The target is a helix-turn-helix domain-containing protein from Ilumatobacter sp., possibly just one domain of it: MSEQDDKMNPSGRPSACWVRIEAAAEWLGLGVRFLRRPVAEKRIPYSKVGKYLLFDLNELDDWVRSQHIDSLS

The starting design was a 73-residue minibinder: QMSFDEAYDELMRRKGEDAAFLFLIYYIIVRRQPELGITVEQLFRVFMKYPGDPEGIAKARRELNELIERARQ

Co-folded model of the target and the binder:
Amino acid sequence: MSEQDDKMNPSGRPSACWVRIEAAAEWLGLGVRFLRRPVAEKRIPYSKVGKYLLFDLNELDDWVRSQHIDSLS
Amino acid sequence: QMSFDEAYDELMRRKGEDAAFLFLIYYIIVRRQPELGITVEQLFRVFMKYPGDPEGIAKARRELNELIERARQ
């Protein structure tokens, strides 16, 4: 079972870290209820694999960091 | 002392979904940088100054970015 191969990419982050909405919300410091509408409205990056909603924490981190920069332009 | 949950629900009622979502974004940003000393109440007050339409949201976003930049200086 090698669901997670922890390897370093050029940025020093794991290649991928897929979690479900509960873990994504906890990682962001939010209750799950606050993610439901943004996910439904496709305002937060996620992947849908079958019936599961999965979040790559690296992608979420990039997305959070980009919000400040985008607002300044 | 205002909690995130109370502030979010109030902004959803008074300013609408777009304002509440932007508030959620900035909460995530400042929560990850506690050294900035920016509180939920400070964020909330910026949103309460402007209407929840696209122009008001853009003004709130600009003021929030300035608040963060000044705290980093």

The site on the target combined a nonpolar surface, including L28, L30, F34, P38, W63 and V64, with polar residues such as R33, R37, R43 and H68. The binder's first helix met target L30, R33 and F34, its second helix covered much of the site, and its fourth reached target Q67, H68 and S71. All structures and outcomes here were computed, and none was measured in a laboratory.

## Trial 1: D5E, D9E, E17D, N65Q

Together, the binder replacements D5E, D9E, E17D and N65Q were predicted to boost binding over the starting design. Each changed side-chain length while preserving chemistry. Binder E5 still lay against target F34, while E9 and D17 kept the salt bridges to target R33 and R37, respectively. Binder Q65 hydrogen-bonded to the backbone of target H68, whereas N65 had bonded to target S71. Elsewhere, binder Y26 gained a hydrogen bond to target H68, binder I29 met target V64, and binder F21 left target I44. No single replacement could be credited, and all four entered the running best.

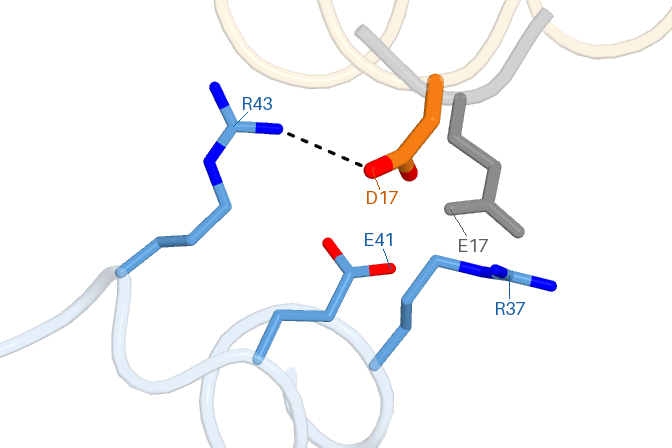
E17D is shown with the old side chain in gray, the new one in orange, and target R37, E41 and R43 in blue. Dashes in these pictures mark polar contacts in a single prediction; some don't hold up in repeat predictions, and the text doesn't count them.

## Trial 2: L24M

L24M, in the binder's second helix, scored far above the running best and was carried forward. Methionine rested against target L30 and F34 just as leucine had, so the contacts alone did not explain the gain. Its flexible, unbranched chain may have fitted this nonpolar surface more comfortably.

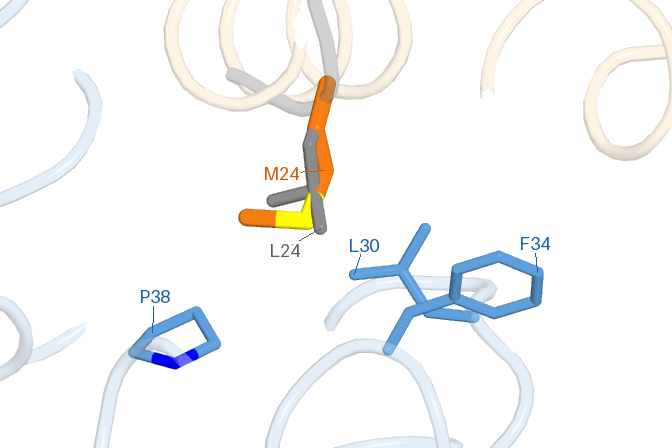
L24M is shown with target L30, F34 and P38.

## Trial 3: Y27R

Y27R made a far poorer predicted binder than the running best and was dropped. The second-helix tyrosine had leaned on target L30, whereas arginine found no lasting partner. A charged side chain was probably a poor substitute for an aromatic ring covering a leucine.

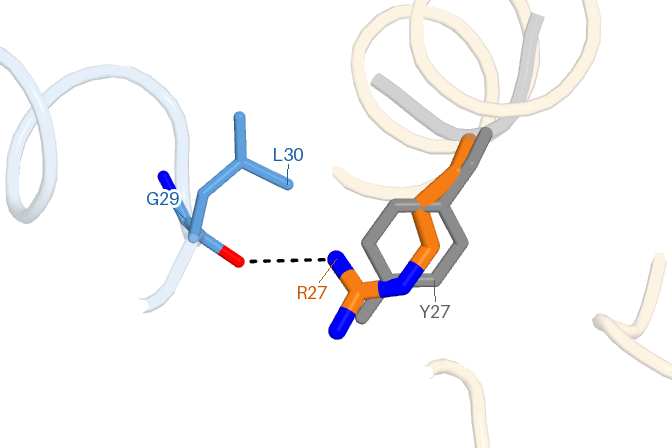
Y27R is shown with target G29 and L30.

## Trial 4: E9M

E9M, in the first helix, was predicted to diminish binding and was not kept. Glutamate had formed a salt bridge with target R33, while methionine only grazed target F34. Added contact between binder D17 and target R37 apparently did not make up for the lost charge pair.

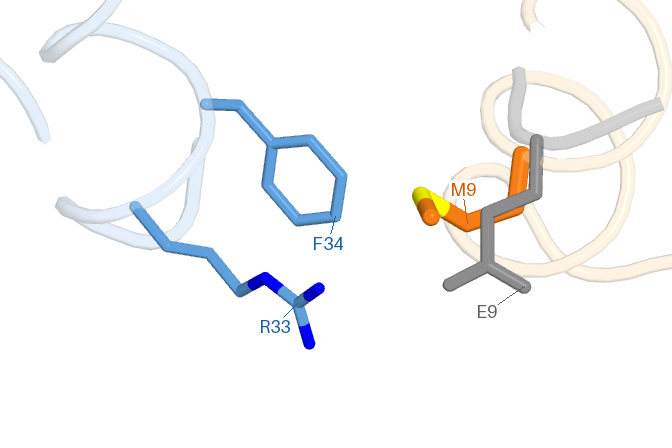
E9M is shown with target R33 and F34.

## Trial 5: E5K, E9R, D18S, R62K

The combination of E5K, E9R, D18S and R62K scored far below the running best and was discarded. Binder K5 still touched target F34, but R9 and S18 gave up the salt bridges to target R33 and R43. Binder position 62 had no stable contact before or after. Making the binder more positive near the target's arginines was a likely cause.

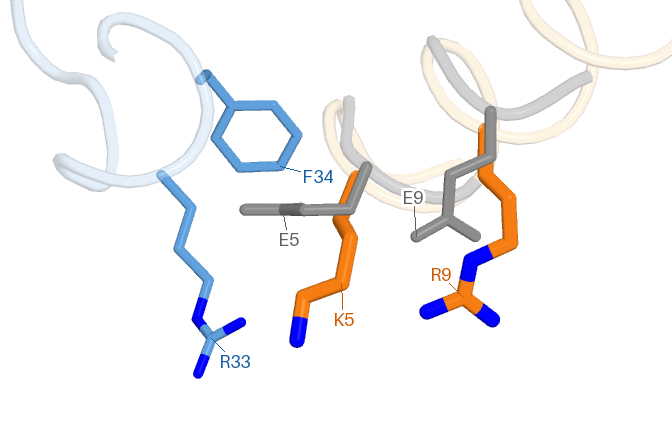
E5K and E9R are shown with target R33 and F34.

## Trial 6: E9W, I29Q, R32V, R62N

With E9W, I29Q, R32V and R62N, the design was a much poorer predicted binder, and the running best stood. The variant could not be placed reliably on the target, leaving its contacts unknown. Previously, binder E9 had paired with target R33, binder I29 had touched target V64 and H68, and binder R32 had engaged target D61 and the backbone of target W27. Tryptophan and valine lacked the charges for those ionic pairings, which may have contributed.

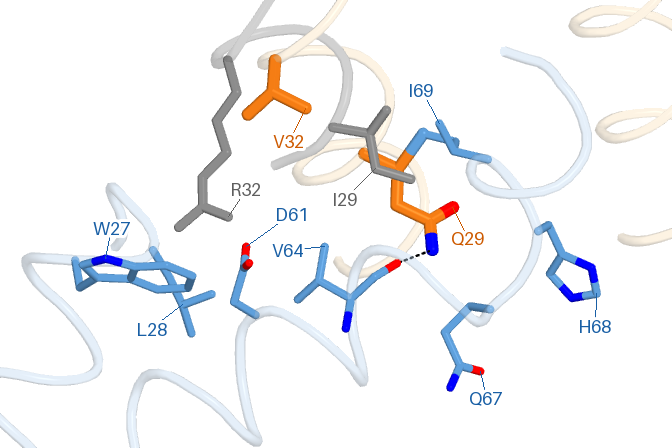
I29Q and R32V are shown with target W27, D61, V64 and H68.

## Trial 7: M24F, R32N, R62L, Q65Y

M24F, R32N, R62L and Q65Y were jointly predicted to diminish binding sharply, and none was retained. No trustworthy arrangement of the complex emerged. The set altered binder M24 against target L30 and F34, removed the charge that paired binder R32 with target D61, and enlarged binder Q65 beside target H68. This trial alone could not separate their effects.

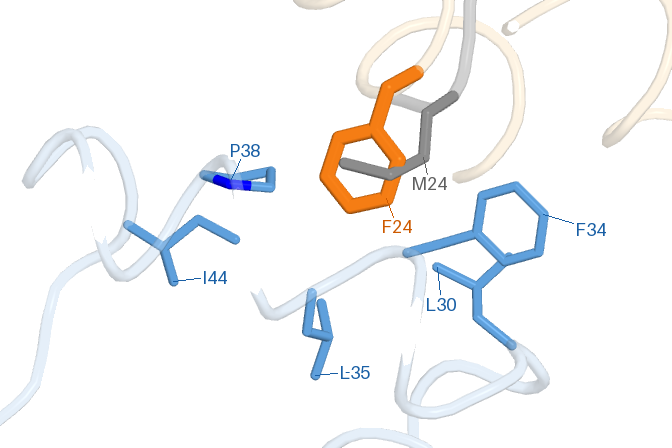
M24F is shown with target L30, F34, L35, P38 and I44.

## Trial 8: E9I

E9I scored below the running best and was set aside. Isoleucine made no persistent target contact in place of the salt bridge to target R33, although binder F21 regained target I44. As with methionine, the result suggested that binder position 9 was useful for its negative charge.

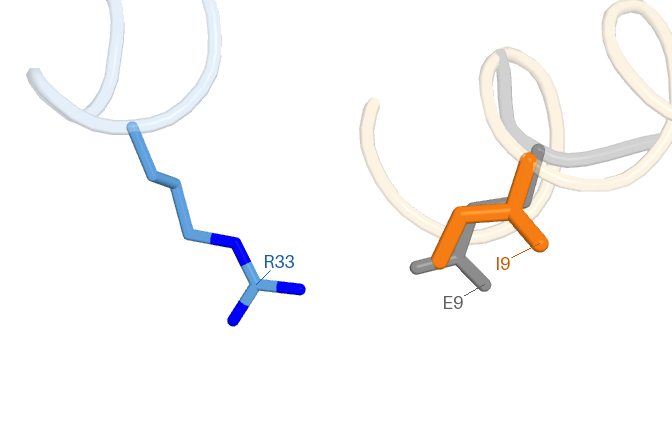
E9I is shown with target R33.

## Trial 9: M24F

On its own, M24F gave a far poorer predicted binder, so methionine stayed. The complex was too uncertain to show what became of the contacts with target L30 and F34. A rigid ring may have been too bulky where leucine and methionine both fitted. This replacement could have been enough to cause the drop in trial 7.

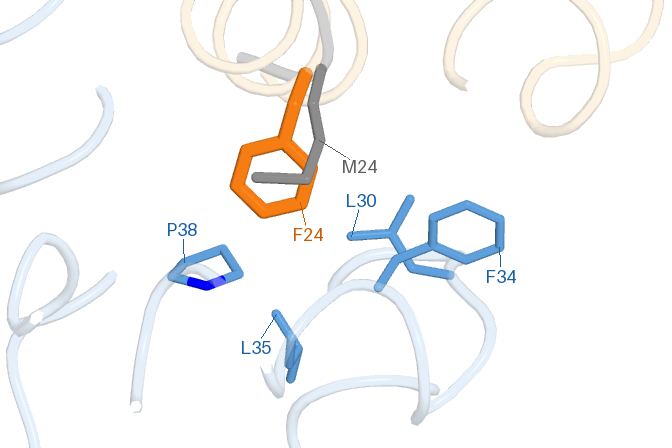
M24F is shown with target L30, F34, L35 and P38.

## Trial 10: I25F

I25F, in the second helix, was predicted to diminish binding greatly and was rejected. Phenylalanine kept isoleucine's contacts with target W63 and Q67 and added target V64. However, binder I29 lost target V64, and binder Y26 lost its hydrogen bond and packing with target H68. The larger ring seemed to gain its contact at its neighbors' expense.

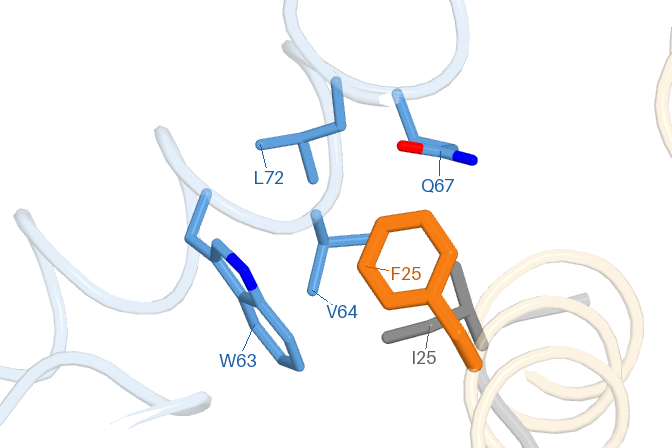
I25F is shown with target W63, V64 and Q67.

## Trial 11: D17N, F21H, Y26Q, I28K

The second-helix replacements D17N, F21H, Y26Q and I28K scored far below the running best and went no further. Their contacts could not be modelled with confidence. Binder D17 had paired with target R37 and R43, binder F21 had covered target P38, R43 and W63, and binder Y26 had bonded to target H68. Binder I28 had nestled among target L28, L30 and V64, a setting likely to disfavor lysine's charge, though that replacement was not isolated.

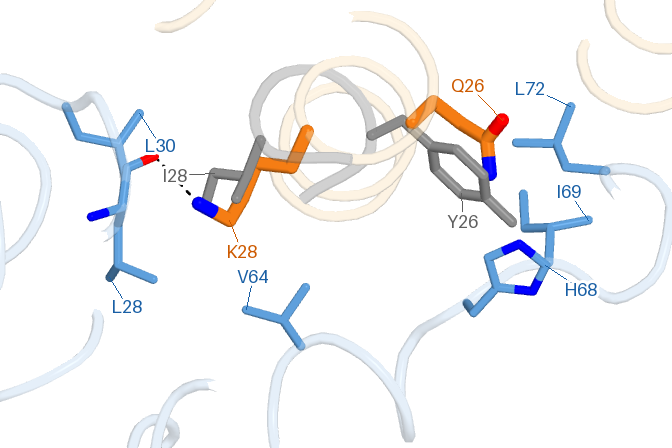
I28K and Y26Q are shown with target L28, L30, V64 and H68.

## Trial 12: F21W

F21W produced a much poorer predicted binder and was not adopted. Tryptophan touched target P38, R43 and W63, as phenylalanine had, but binder D17 lost its salt bridge to target R43. The larger ring may have disturbed that arginine, although the contacts only partly explained so large a drop.

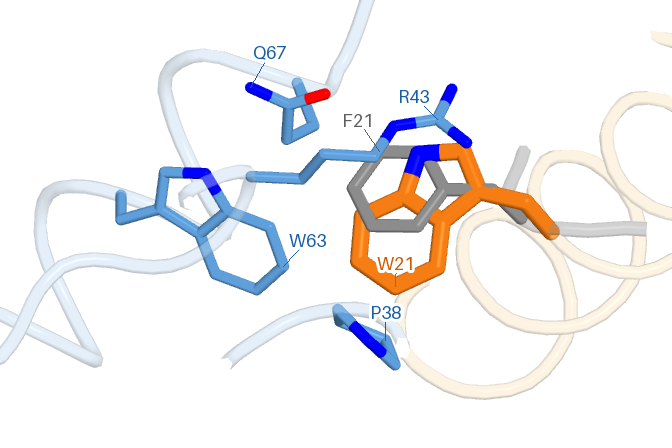
F21W is shown with target P38, R43 and W63.

## Trial 13: D17S, A20T, Y26F, Q65N

As a group, D17S, A20T, Y26F and Q65N were predicted to diminish binding, leaving the running best unchanged. Binder S17 merely brushed target R37 and R43, where aspartate had formed salt bridges. Binder F26 still touched target H68 but lacked the hydroxyl to hydrogen-bond with it, and binder M24 lost target F34. Binder N65 bonded to the backbone of target H68, while binder position 20 remained without a stable partner. The losses plausibly outweighed the new bond.

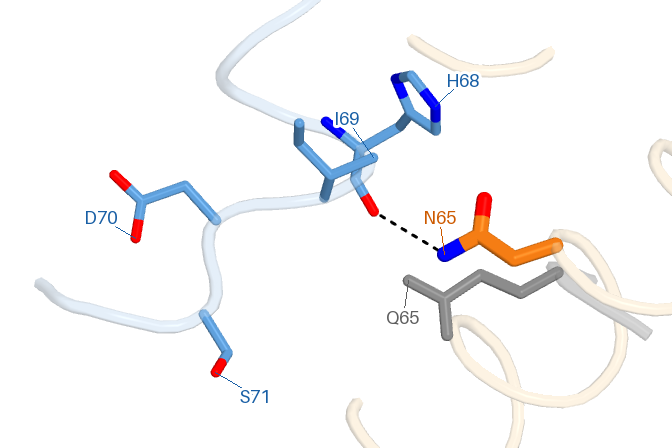
Q65N is shown with target H68, I69, D70 and S71.

## Trial 14: Y8L, D18S, R62S, Q65H

A design carrying Y8L, D18S, R62S and Q65H scored far below the running best and was dropped. Its position on the target was unresolved. Binder Y8 had rested on target F34, binder D18 had paired with target R43, and binder Q65 had touched target H68. Losing the aromatic ring or the acid could have mattered, but neither was tested alone.

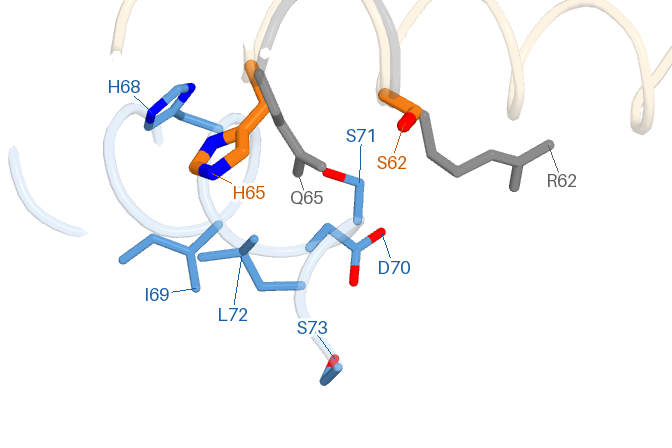
Q65H and R62S are shown with target H68 through S73.

## Trial 15: M12D, Y27L, I28F, R32I

M12D, Y27L, I28F and R32I yielded a far poorer predicted binder and were not carried forward. With no dependable model of the complex, only the old contacts offered clues. Binder M12 had lain against target R37, binder Y27 and I28 had shared target L30, and binder R32 had held target W27 and D61. Reshaping the nonpolar face while removing the arginine's polar links may have spoiled the fit.

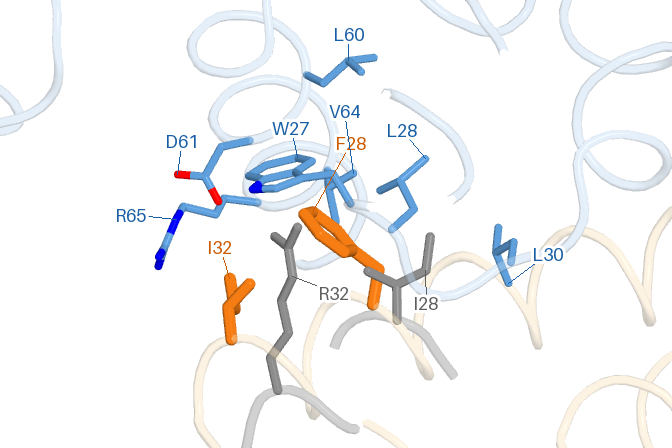
I28F and R32I are shown with target W27, L28, L30, D61 and V64.

## Trial 16: F4Y

F4Y, in the first helix, was predicted to diminish binding steeply, so phenylalanine remained. Both rings sat against target L30 and F34, and the contacts did not account for the difference. One possibility was that tyrosine's hydroxyl was costly to bury in nonpolar surroundings.

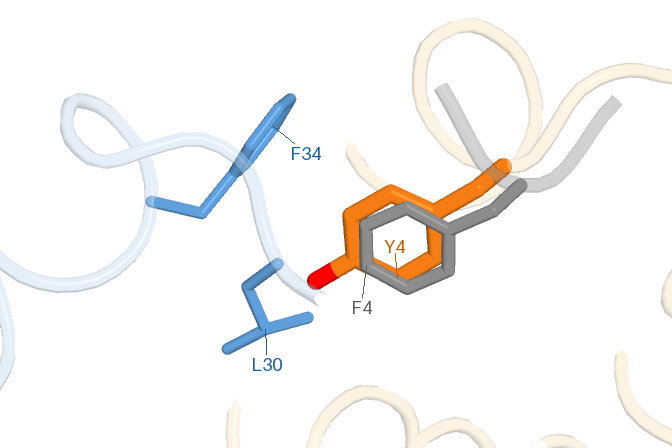
F4Y is shown with target L30 and F34.

## What the predictions favored

The best design overall came from trial 2, carried D5E, D9E, E17D, L24M and N65Q, and was a far better predicted binder than the start: QMSFEEAYEELMRRKGDDAAFLFMIYYIIVRRQPELGITVEQLFRVFMKYPGDPEGIAKARRELQELIERARQ

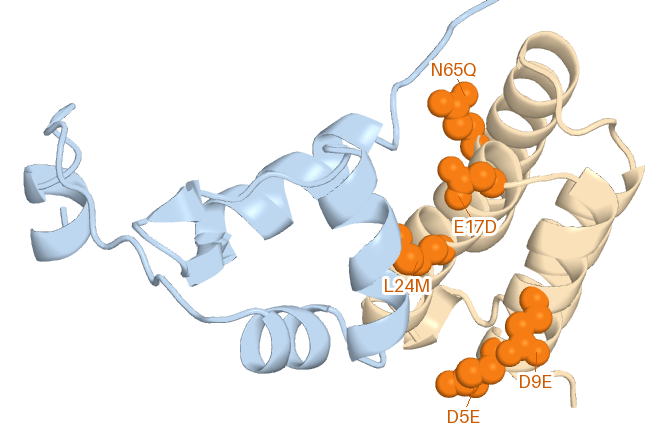
The whole final complex is shown with the target in pale blue, the binder in pale orange, and side chains that differ from the start as orange spheres.

The predictions favored a nonpolar binder face with closely matched side-chain sizes. Binder F4, Y8, M24 and Y27 covered the patch formed by target L30 and F34, while binder F21, I25, I28 and I29 extended across target L28, P38, W63 and V64. Flexible methionine at position 24 gave the only gain traceable to a single replacement.

Around that face, the predictions favored acids opposite the target's arginines: binder E9 for target R33, binder D17 for target R37 and R43, and binder D18 for target R43. The evidence was clearest at position 9, which was tested alone. The best design also kept binder R32 linked to target W27 and D61, and binder Y26 and Q65 against target H68, although these binder positions were changed only in groups.

The changes to avoid, by these predictions, were removing or reversing the acidic charges, putting polar groups on the nonpolar face, as in F4Y and Y27R, and introducing larger aromatic side chains at binder positions 21, 24 and 25.